# Nanobody design against a BON domain-containing protein from Actinoplanes rishiriensis

Target sequence: MTPFTSGSPGEPDRGFAASPTPADVDLAVHAAHCLVEALAGDTYEIAVQAQNGVVVLEGVVASDRARTFAHRVVWAVPAVRDVSNRLVVA

Starting nanobody (VHH), numbered sequentially like the target: QVQLVESGGGLVQAGGSLRLSCAVSGRITDSLLIGWFRQAPGKEREFVATIYWGNGRTLYADSVKGRFTISRDTAKNMVFLQMNSLKIEDTALYYCAVGYLEDGTVYIRRGGDDYWGQGTQVTVSS

Modelled complex:
Amino acid sequence: MTPFTSGSPGEPDRGFAASPTPADVDLAVHAAHCLVEALAGDTYEIAVQAQNGVVVLEGVVASDRARTFAHRVVWAVPAVRDVSNRLVVA
Amino acid sequence: QVQLVESGGGLVQAGGSLRLSCAVSGRITDSLLIGWFRQAPGKEREFVATIYWGNGRTLYADSVKGRFTISRDTAKNMVFLQMNSLKIEDTALYYCAVGYLEDGTVYIRRGGDDYWGQGTQVTVSS
Repeated sequence: MTPFTSGSPGEPDRGFAASPTPADVDLAVHAAHCLVEALAGDTYEIAVQAQNGVVVLEGVVASDRARTFAHRVVWAVPAVRDVSNRLVVA
Repeated sequence: QVQLVESGGGLVQAGGSLRLSCAVSGRITDSLLIGWFRQAPGKEREFVATIYWGNGRTLYADSVKGRFTISRDTAKNMVFLQMNSLKIEDTALYYCAVGYLEDGTVYIRRGGDDYWGQGTQVTVSS
């Protein structure tokens, strides 16, 4: 018998967050700053989210080099555990 | 949609203080992120500090923690960067920039002729 039993159906949270935590938001903001820093002089529209250390990038960049660089920059941000790069080149 | 104008730069001796201002105009919402960046001649642009317009939460680069303070005045639509204990390596052109935070998602955009403004020069002398 485990000390923590969650047998009731319909409990809203079972260790999986449905919305961003303050730490997730701070990570997204930090990653966004690093992108603004790294992509100086480029054209872009990027949405940045984070959940449980996974940073998701969506939007548009001007070149494949910029898309690849954005990935590397975000991967280097402290606390990032993975990067989901959904950027497209326009 | 939002316009930012930097001011307050100047020449200051090492160990001194200076306060930069960023005037914010246009469509101002609680979702704004206003940040300061800097670029020294021959160096890459560097993040300095950001403030969440809606709740005043702040984030700082490690190189300025304890010396710089970012703040906002929502009545005057101003963001300030108070720089204390200035060092020669703080010499740079300082820019403010805007992002948007909505429901945990940060939106950043730069296009065509959208440049960092002219910035405000801070020069720290020995």

All structures and effects on binding described here are computed predictions, and none has been confirmed by experiment.

## Contacts with the target's Tyr44, Val25 and Asp26

The first variant changed Arg110 to Met in the nanobody's CDR3. The arginine had packed against the target's Tyr44 and shared a backbone hydrogen bond with it. The mutation was predicted to strengthen binding, and the variant became the current lead. Methionine kept both interactions, so the contacts did not explain the gain. An uncharged chain may simply be easier to place against an aromatic ring at this site.

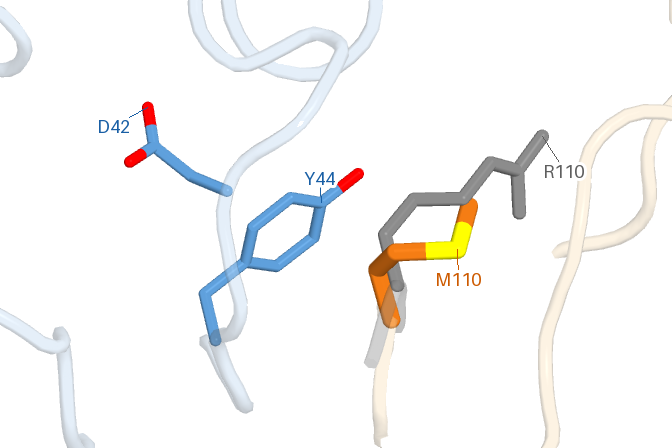
Arg110 to Met near the target's Asp42 and Tyr44, with the old side chain in gray, the new one in orange and target residues in blue. The close-ups each come from a single predicted structure, whose polar contacts are dashed; the discussion ignores those that don't recur across predictions.

Next came Leu101 to Asp, at a CDR3 position that had rested on Val25 of the target's helix. Binding was predicted to weaken sharply. The aspartate only grazed Val25, and the nanobody shifted on the target. A short, charged side chain was probably a poor substitute for leucine against a nonpolar surface.

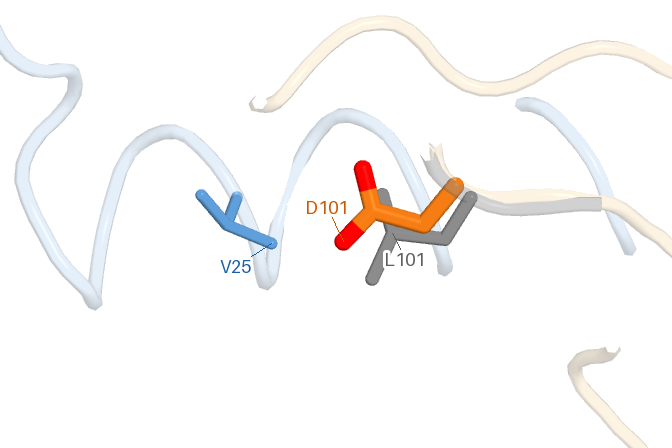
Leu101 to Asp beside the target's Val25.

In CDR2, Tyr52 to Gln replaced a ring that had hydrogen-bonded to the target's Asp26 and packed on its Val29. This was predicted to strengthen binding and was carried forward. Glutamine made neither contact and merely brushed the target's Val25. The tyrosine's interactions thus appeared dispensable, although the contacts did not show why giving them up helped.

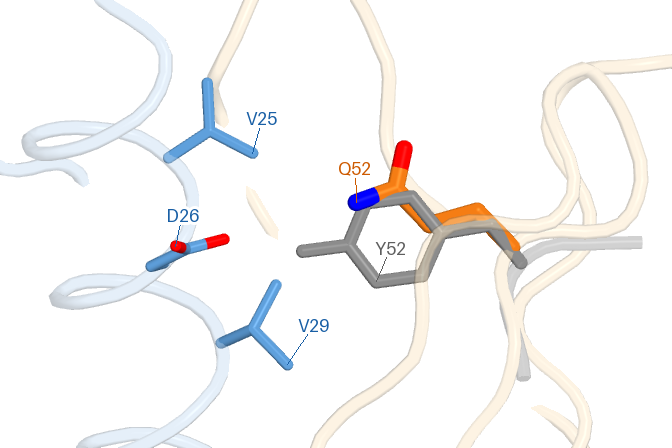
Tyr52 to Gln with the target's Val25, Asp26 and Val29.

## The CDR3 loop around positions 104 and 110

Gly104 to Leu added a side chain where CDR3 had passed close to the target's Pro20, Val25, Ala28, Val48 and Gln49, touching each only lightly. A large weakening of binding was predicted. The variant could not be placed reliably on the target, so its contacts were uncertain. Leucine may have been too bulky for the gap, or the loop may have needed a backbone shape that glycine adopts more easily.

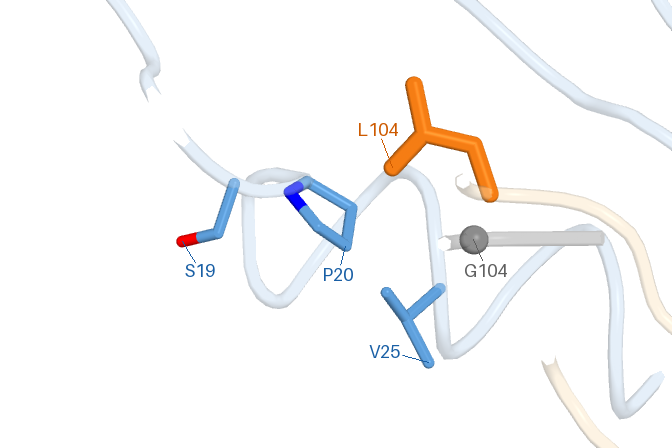
Gly104 to Leu near the target's Ser19, Pro20 and Val25.

One variant combined Asp103 to Gly with Gly112 to Asp. The original CDR3 residues had only skimmed the target, at Pro20 and Thr43 respectively. Together the mutations were predicted to strengthen binding, and both entered the current lead. Their own contacts stayed marginal, but the nanobody's Leu33 now packed on the target's His33, and its framework Glu46 on the target's Glu37. Moving a glycine and a charge along the loop may have adjusted how the nanobody sat, though neither mutation could be credited alone.

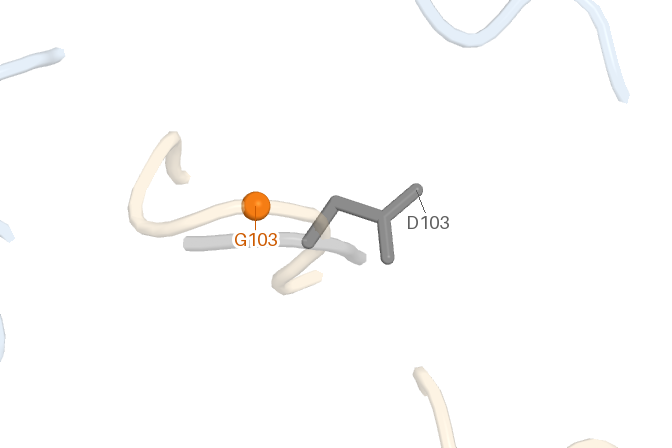
Asp103 to Gly, with no target residue near enough to be drawn.

Met110 to Arg then restored the starting residue, where methionine had held the packing and backbone bond with the target's Tyr44. In this background, the reversal was predicted to weaken binding greatly. Arginine retained both interactions, but the recently gained contacts of the nanobody's Leu33 and Glu46 disappeared. Both direct comparisons therefore favored methionine, perhaps because arginine's charge or length disturbed the fit elsewhere.

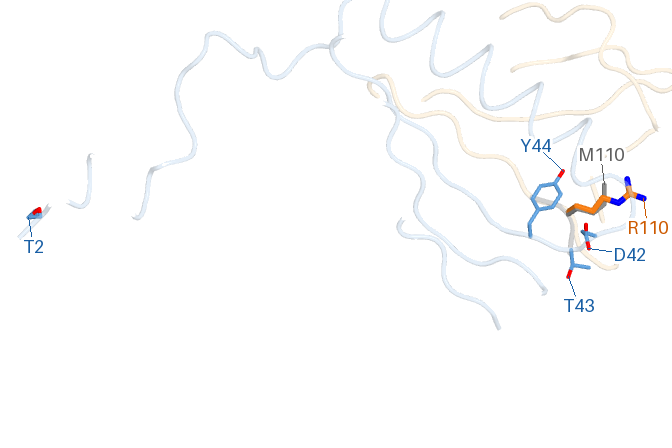
Met110 to Arg with the target's Thr2, Asp42, Thr43 and Tyr44.

## CDR3 along the target's strand

Val106 to Ile was paired with Tyr107 to Gln. The valine had packed on Ala28, Val29 and Ala32 of the target's helix while bonding through its backbone to the target's Val48, and the tyrosine had lain on the target's Ala47. The pair was predicted to weaken binding substantially. Both new residues kept the same partners, leaving no obvious cause. Isoleucine might have crowded the helix, or glutamine might have covered the strand less well than an aromatic ring.

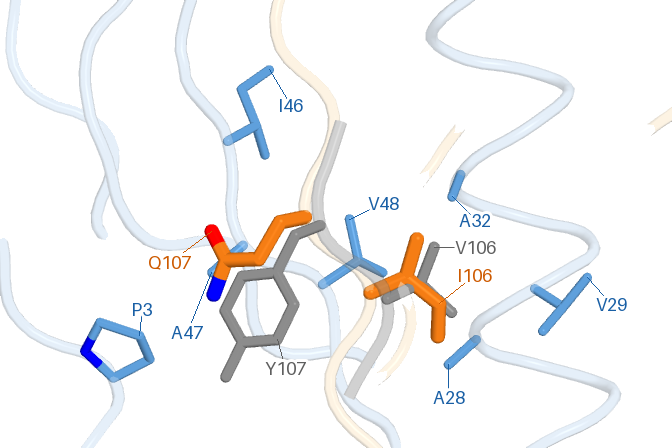
Val106 to Ile and Tyr107 to Gln among the target's Ala28, Val29, Ala32, Ala47 and Val48.

Farther along CDR3, Gly111 to Asp was tested with Asp114 to Gln. The glycine had lightly touched the target's Thr43, while the aspartate had no consistent partner on the target. Here the prediction was for much weaker binding. Neither replacement made a lasting contact, and the nanobody's Leu33 and Glu46 lost their packing on the target. The effect was probably indirect, through the shape of the loop.

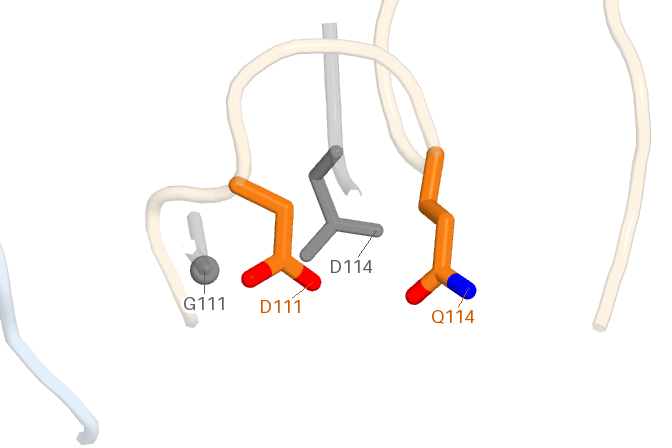
Gly111 to Asp and Asp114 to Gln, with the previous nanobody overlaid on the new pose and no target residue near enough to be drawn.

Ile108 to Tyr altered a CDR3 residue wedged between the target's helix (Ala32, Leu35, Val36) and strand (Tyr44, Ile46), with a backbone hydrogen bond to Ile46. It was predicted to weaken binding. Tyrosine kept the backbone bond and gained packing and a hydrogen bond with the target's His33, but lost touch with Leu35 and Tyr44. The ring apparently fitted this hydrophobic groove less well than a branched aliphatic chain, and the new polar contact did not compensate.

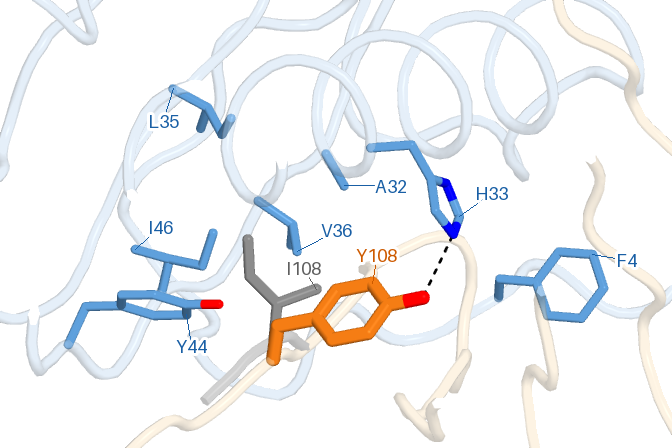
Ile108 to Tyr with the target's Ala32, His33, Leu35, Val36, Tyr44 and Ile46.

The residues on either side were changed together, Tyr107 to Trp and Arg109 to Ile. They had packed on the target's Ala47 and Glu45, respectively. This variant was predicted to weaken binding by a wide margin. Tryptophan spread across the target's Glu45, Ile46 and Ala47, and isoleucine still touched Glu45, while the nanobody's Glu46 lost its contact with the target's Glu37. Removing a positive charge beside Glu45 may have been costly, but the larger ring could equally have been responsible.

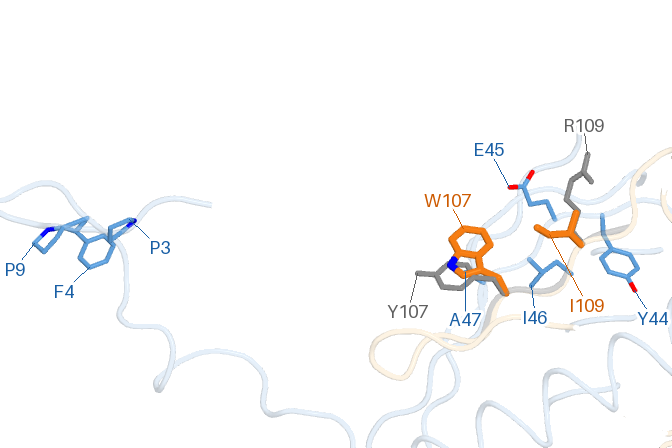
Tyr107 to Trp and Arg109 to Ile along the target's Tyr44, Glu45, Ile46 and Ala47.

Another CDR3 variant carried Tyr100 to Arg and Gly104 to Asp. The tyrosine had made no regular contact with the target, and the glycine only its light ones near Val25 and Gln49. Predicted binding weakened markedly. Arginine found no stable partner, whereas aspartate packed on the target's Pro20 and hydrogen-bonded to its Gln49. The result agreed with a need for glycine at 104, although losing Tyr100 could also have unsettled the loop.

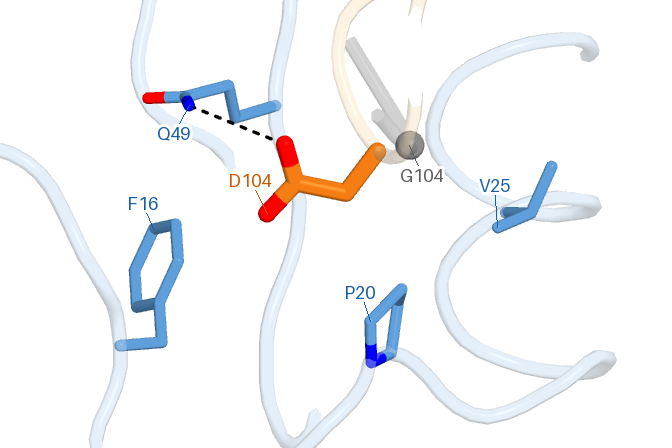
Gly104 to Asp with the target's Phe16, Pro20, Val25 and Gln49.

Thr105 to Leu replaced a CDR3 residue that had packed on the target's Ala47 and Gln49 and hydrogen-bonded to the latter. Binding was predicted to stay about the same, and the current lead kept threonine. Leucine retained only the packing on Gln49. The hydrogen bond was probably worth little, or the larger nonpolar side chain offset its loss.

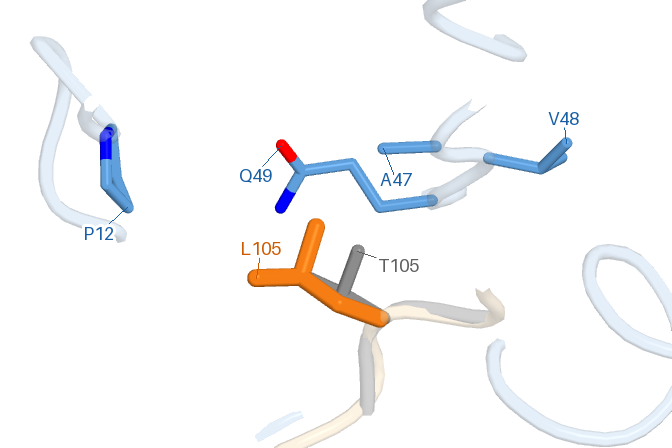
Thr105 to Leu beside the target's Pro12, Ala47, Val48 and Gln49.

## The ends of CDR3 and the face of the target's helix

Gly99 to Ala, at the base of CDR3, was combined with Met110 to Glu. The glycine had not engaged the target consistently, and the methionine had packed on and backbone-bonded to the target's Tyr44. The combination was predicted to strengthen binding and became the current lead. Alanine remained out of contact, while glutamate kept both interactions and added another hydrogen bond to Tyr44.

In the nanobody's framework, Arg45 gained a hydrogen bond to the backbone of the target's Val36, and both Arg45 and Phe47 packed on the target's Glu37. Meanwhile, the nanobody's Leu33, Glu46 and Arg109 lost packing contacts. The extra bond at 110 and a firmer loop base were both plausible causes, and this variant could not separate them.

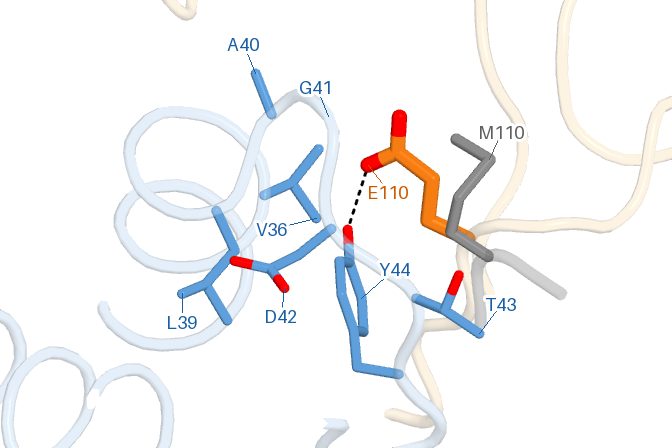
Met110 to Glu with the target's Val36 and the stretch from Leu39 to Tyr44.

Leu33 to Pro in CDR1 was tried alongside Ile108 to Leu. By then Leu33 only brushed the target's Val29 and His33, while Ile108 still filled the groove between helix and strand. These mutations were predicted to weaken binding severely, and no dependable pose emerged. Proline may have distorted the nanobody's backbone, or leucine's different branching may have suited the groove poorly.

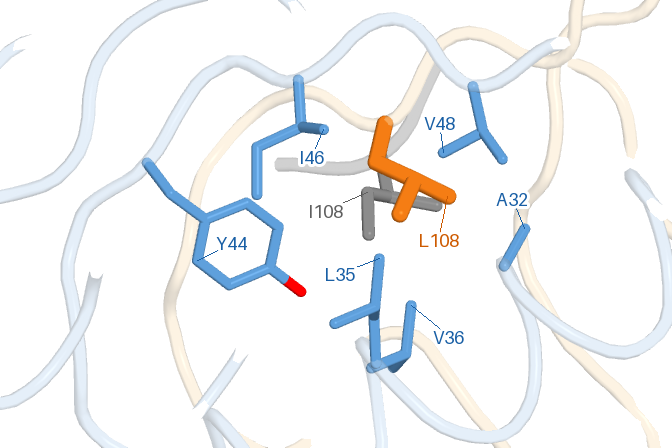
Ile108 to Leu among the target's Ala32, Leu35, Val36, Tyr44, Ile46 and Val48.

In CDR2, Leu59 to Ile moved the branch point of a side chain that had packed on the target's Val29 and His30. Weaker binding was predicted. Isoleucine reached Val29 but not His30. The nanobody's Arg45 also lost its packing on the target's Glu37, although Arg109 regained contact with the target's Glu45. Leucine, which branches farther from the backbone, seemed better shaped to span both helix residues.

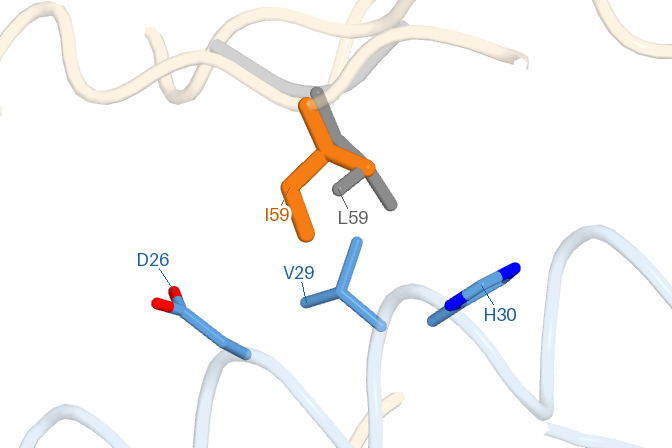
Leu59 to Ile facing the target's Asp26, Val29 and His30.

Thr105 to Asp was joined with Glu110 to Thr. Thr105 had contacted the target's Ala47 and Gln49, and Glu110 had packed on and hydrogen-bonded to its Tyr44. The variant was predicted to weaken binding considerably. Aspartate scarcely reached the target's Val48 and Gln49. The new threonine packed on the target's Thr43 and Tyr44 and kept the backbone bond, but lacked the additional hydrogen bond.

The framework's Arg45 lost its hold on the target's Val36 and Ala40, and Phe47 its packing on Glu37, while Arg109 again touched the target's Glu45. Contacts had thinned at both ends of the paired strand, so either mutation could have contributed.

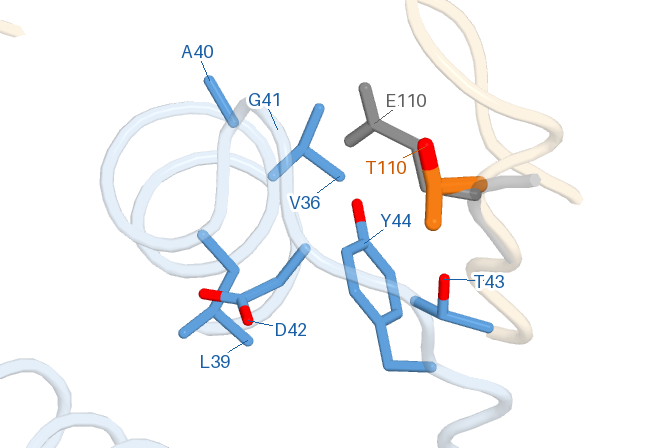
Glu110 to Thr with the target's Val36 and the stretch from Leu39 to Tyr44.

## The resulting interface

The best design overall differed from the start by Tyr52 to Gln, Gly99 to Ala, Asp103 to Gly, Arg110 to Glu and Gly112 to Asp. It was predicted to bind far more strongly, with a confidently modelled interface.

Final sequence: QVQLVESGGGLVQAGGSLRLSCAVSGRITDSLLIGWFRQAPGKEREFVATIQWGNGRTLYADSVKGRFTISRDTAKNMVFLQMNSLKIEDTALYYCAVAYLEGGTVYIREGDDDYWGQGTQVTVSS

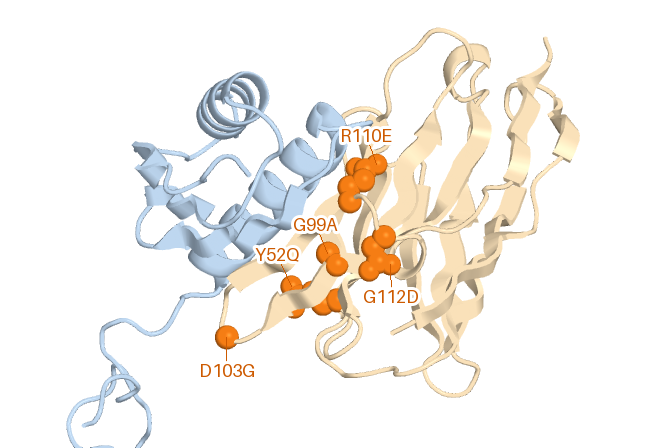
The final complex, with the target in pale blue, the nanobody in pale orange and side chains that differ from the start as orange spheres.

The predictions favored a CDR3 that paired with the target's strand, with backbone bonds from nanobody positions 106, 108 and 110 to Val48, Ile46 and Tyr44. Ile108 suited the hydrophobic groove better than tyrosine. Val106, Tyr107 and Arg109, which formed a salt bridge with the target's Glu45 in the final model, were best retained, though they were changed only in pairs. Position 110 favored methionine over arginine, and did better still with glutamate when accompanied by Ala99. Position 105 accepted threonine or leucine.

Against the target's helix, the predictions favored nonpolar Leu101 on Val25 and Leu59 across Val29 and His30, with glutamine preferred to tyrosine at 52. The nanobody's Arg57 formed a salt bridge with the target's Asp26, and its Phe37, Arg45, Phe47, Thr50 and Trp116 covered the helix around His33, Val36 and Glu37, but none of these was varied. The clearest things to avoid were a negative charge at 101, a bulky replacement for Gly104, arginine at 110 and a tyrosine ring at 108.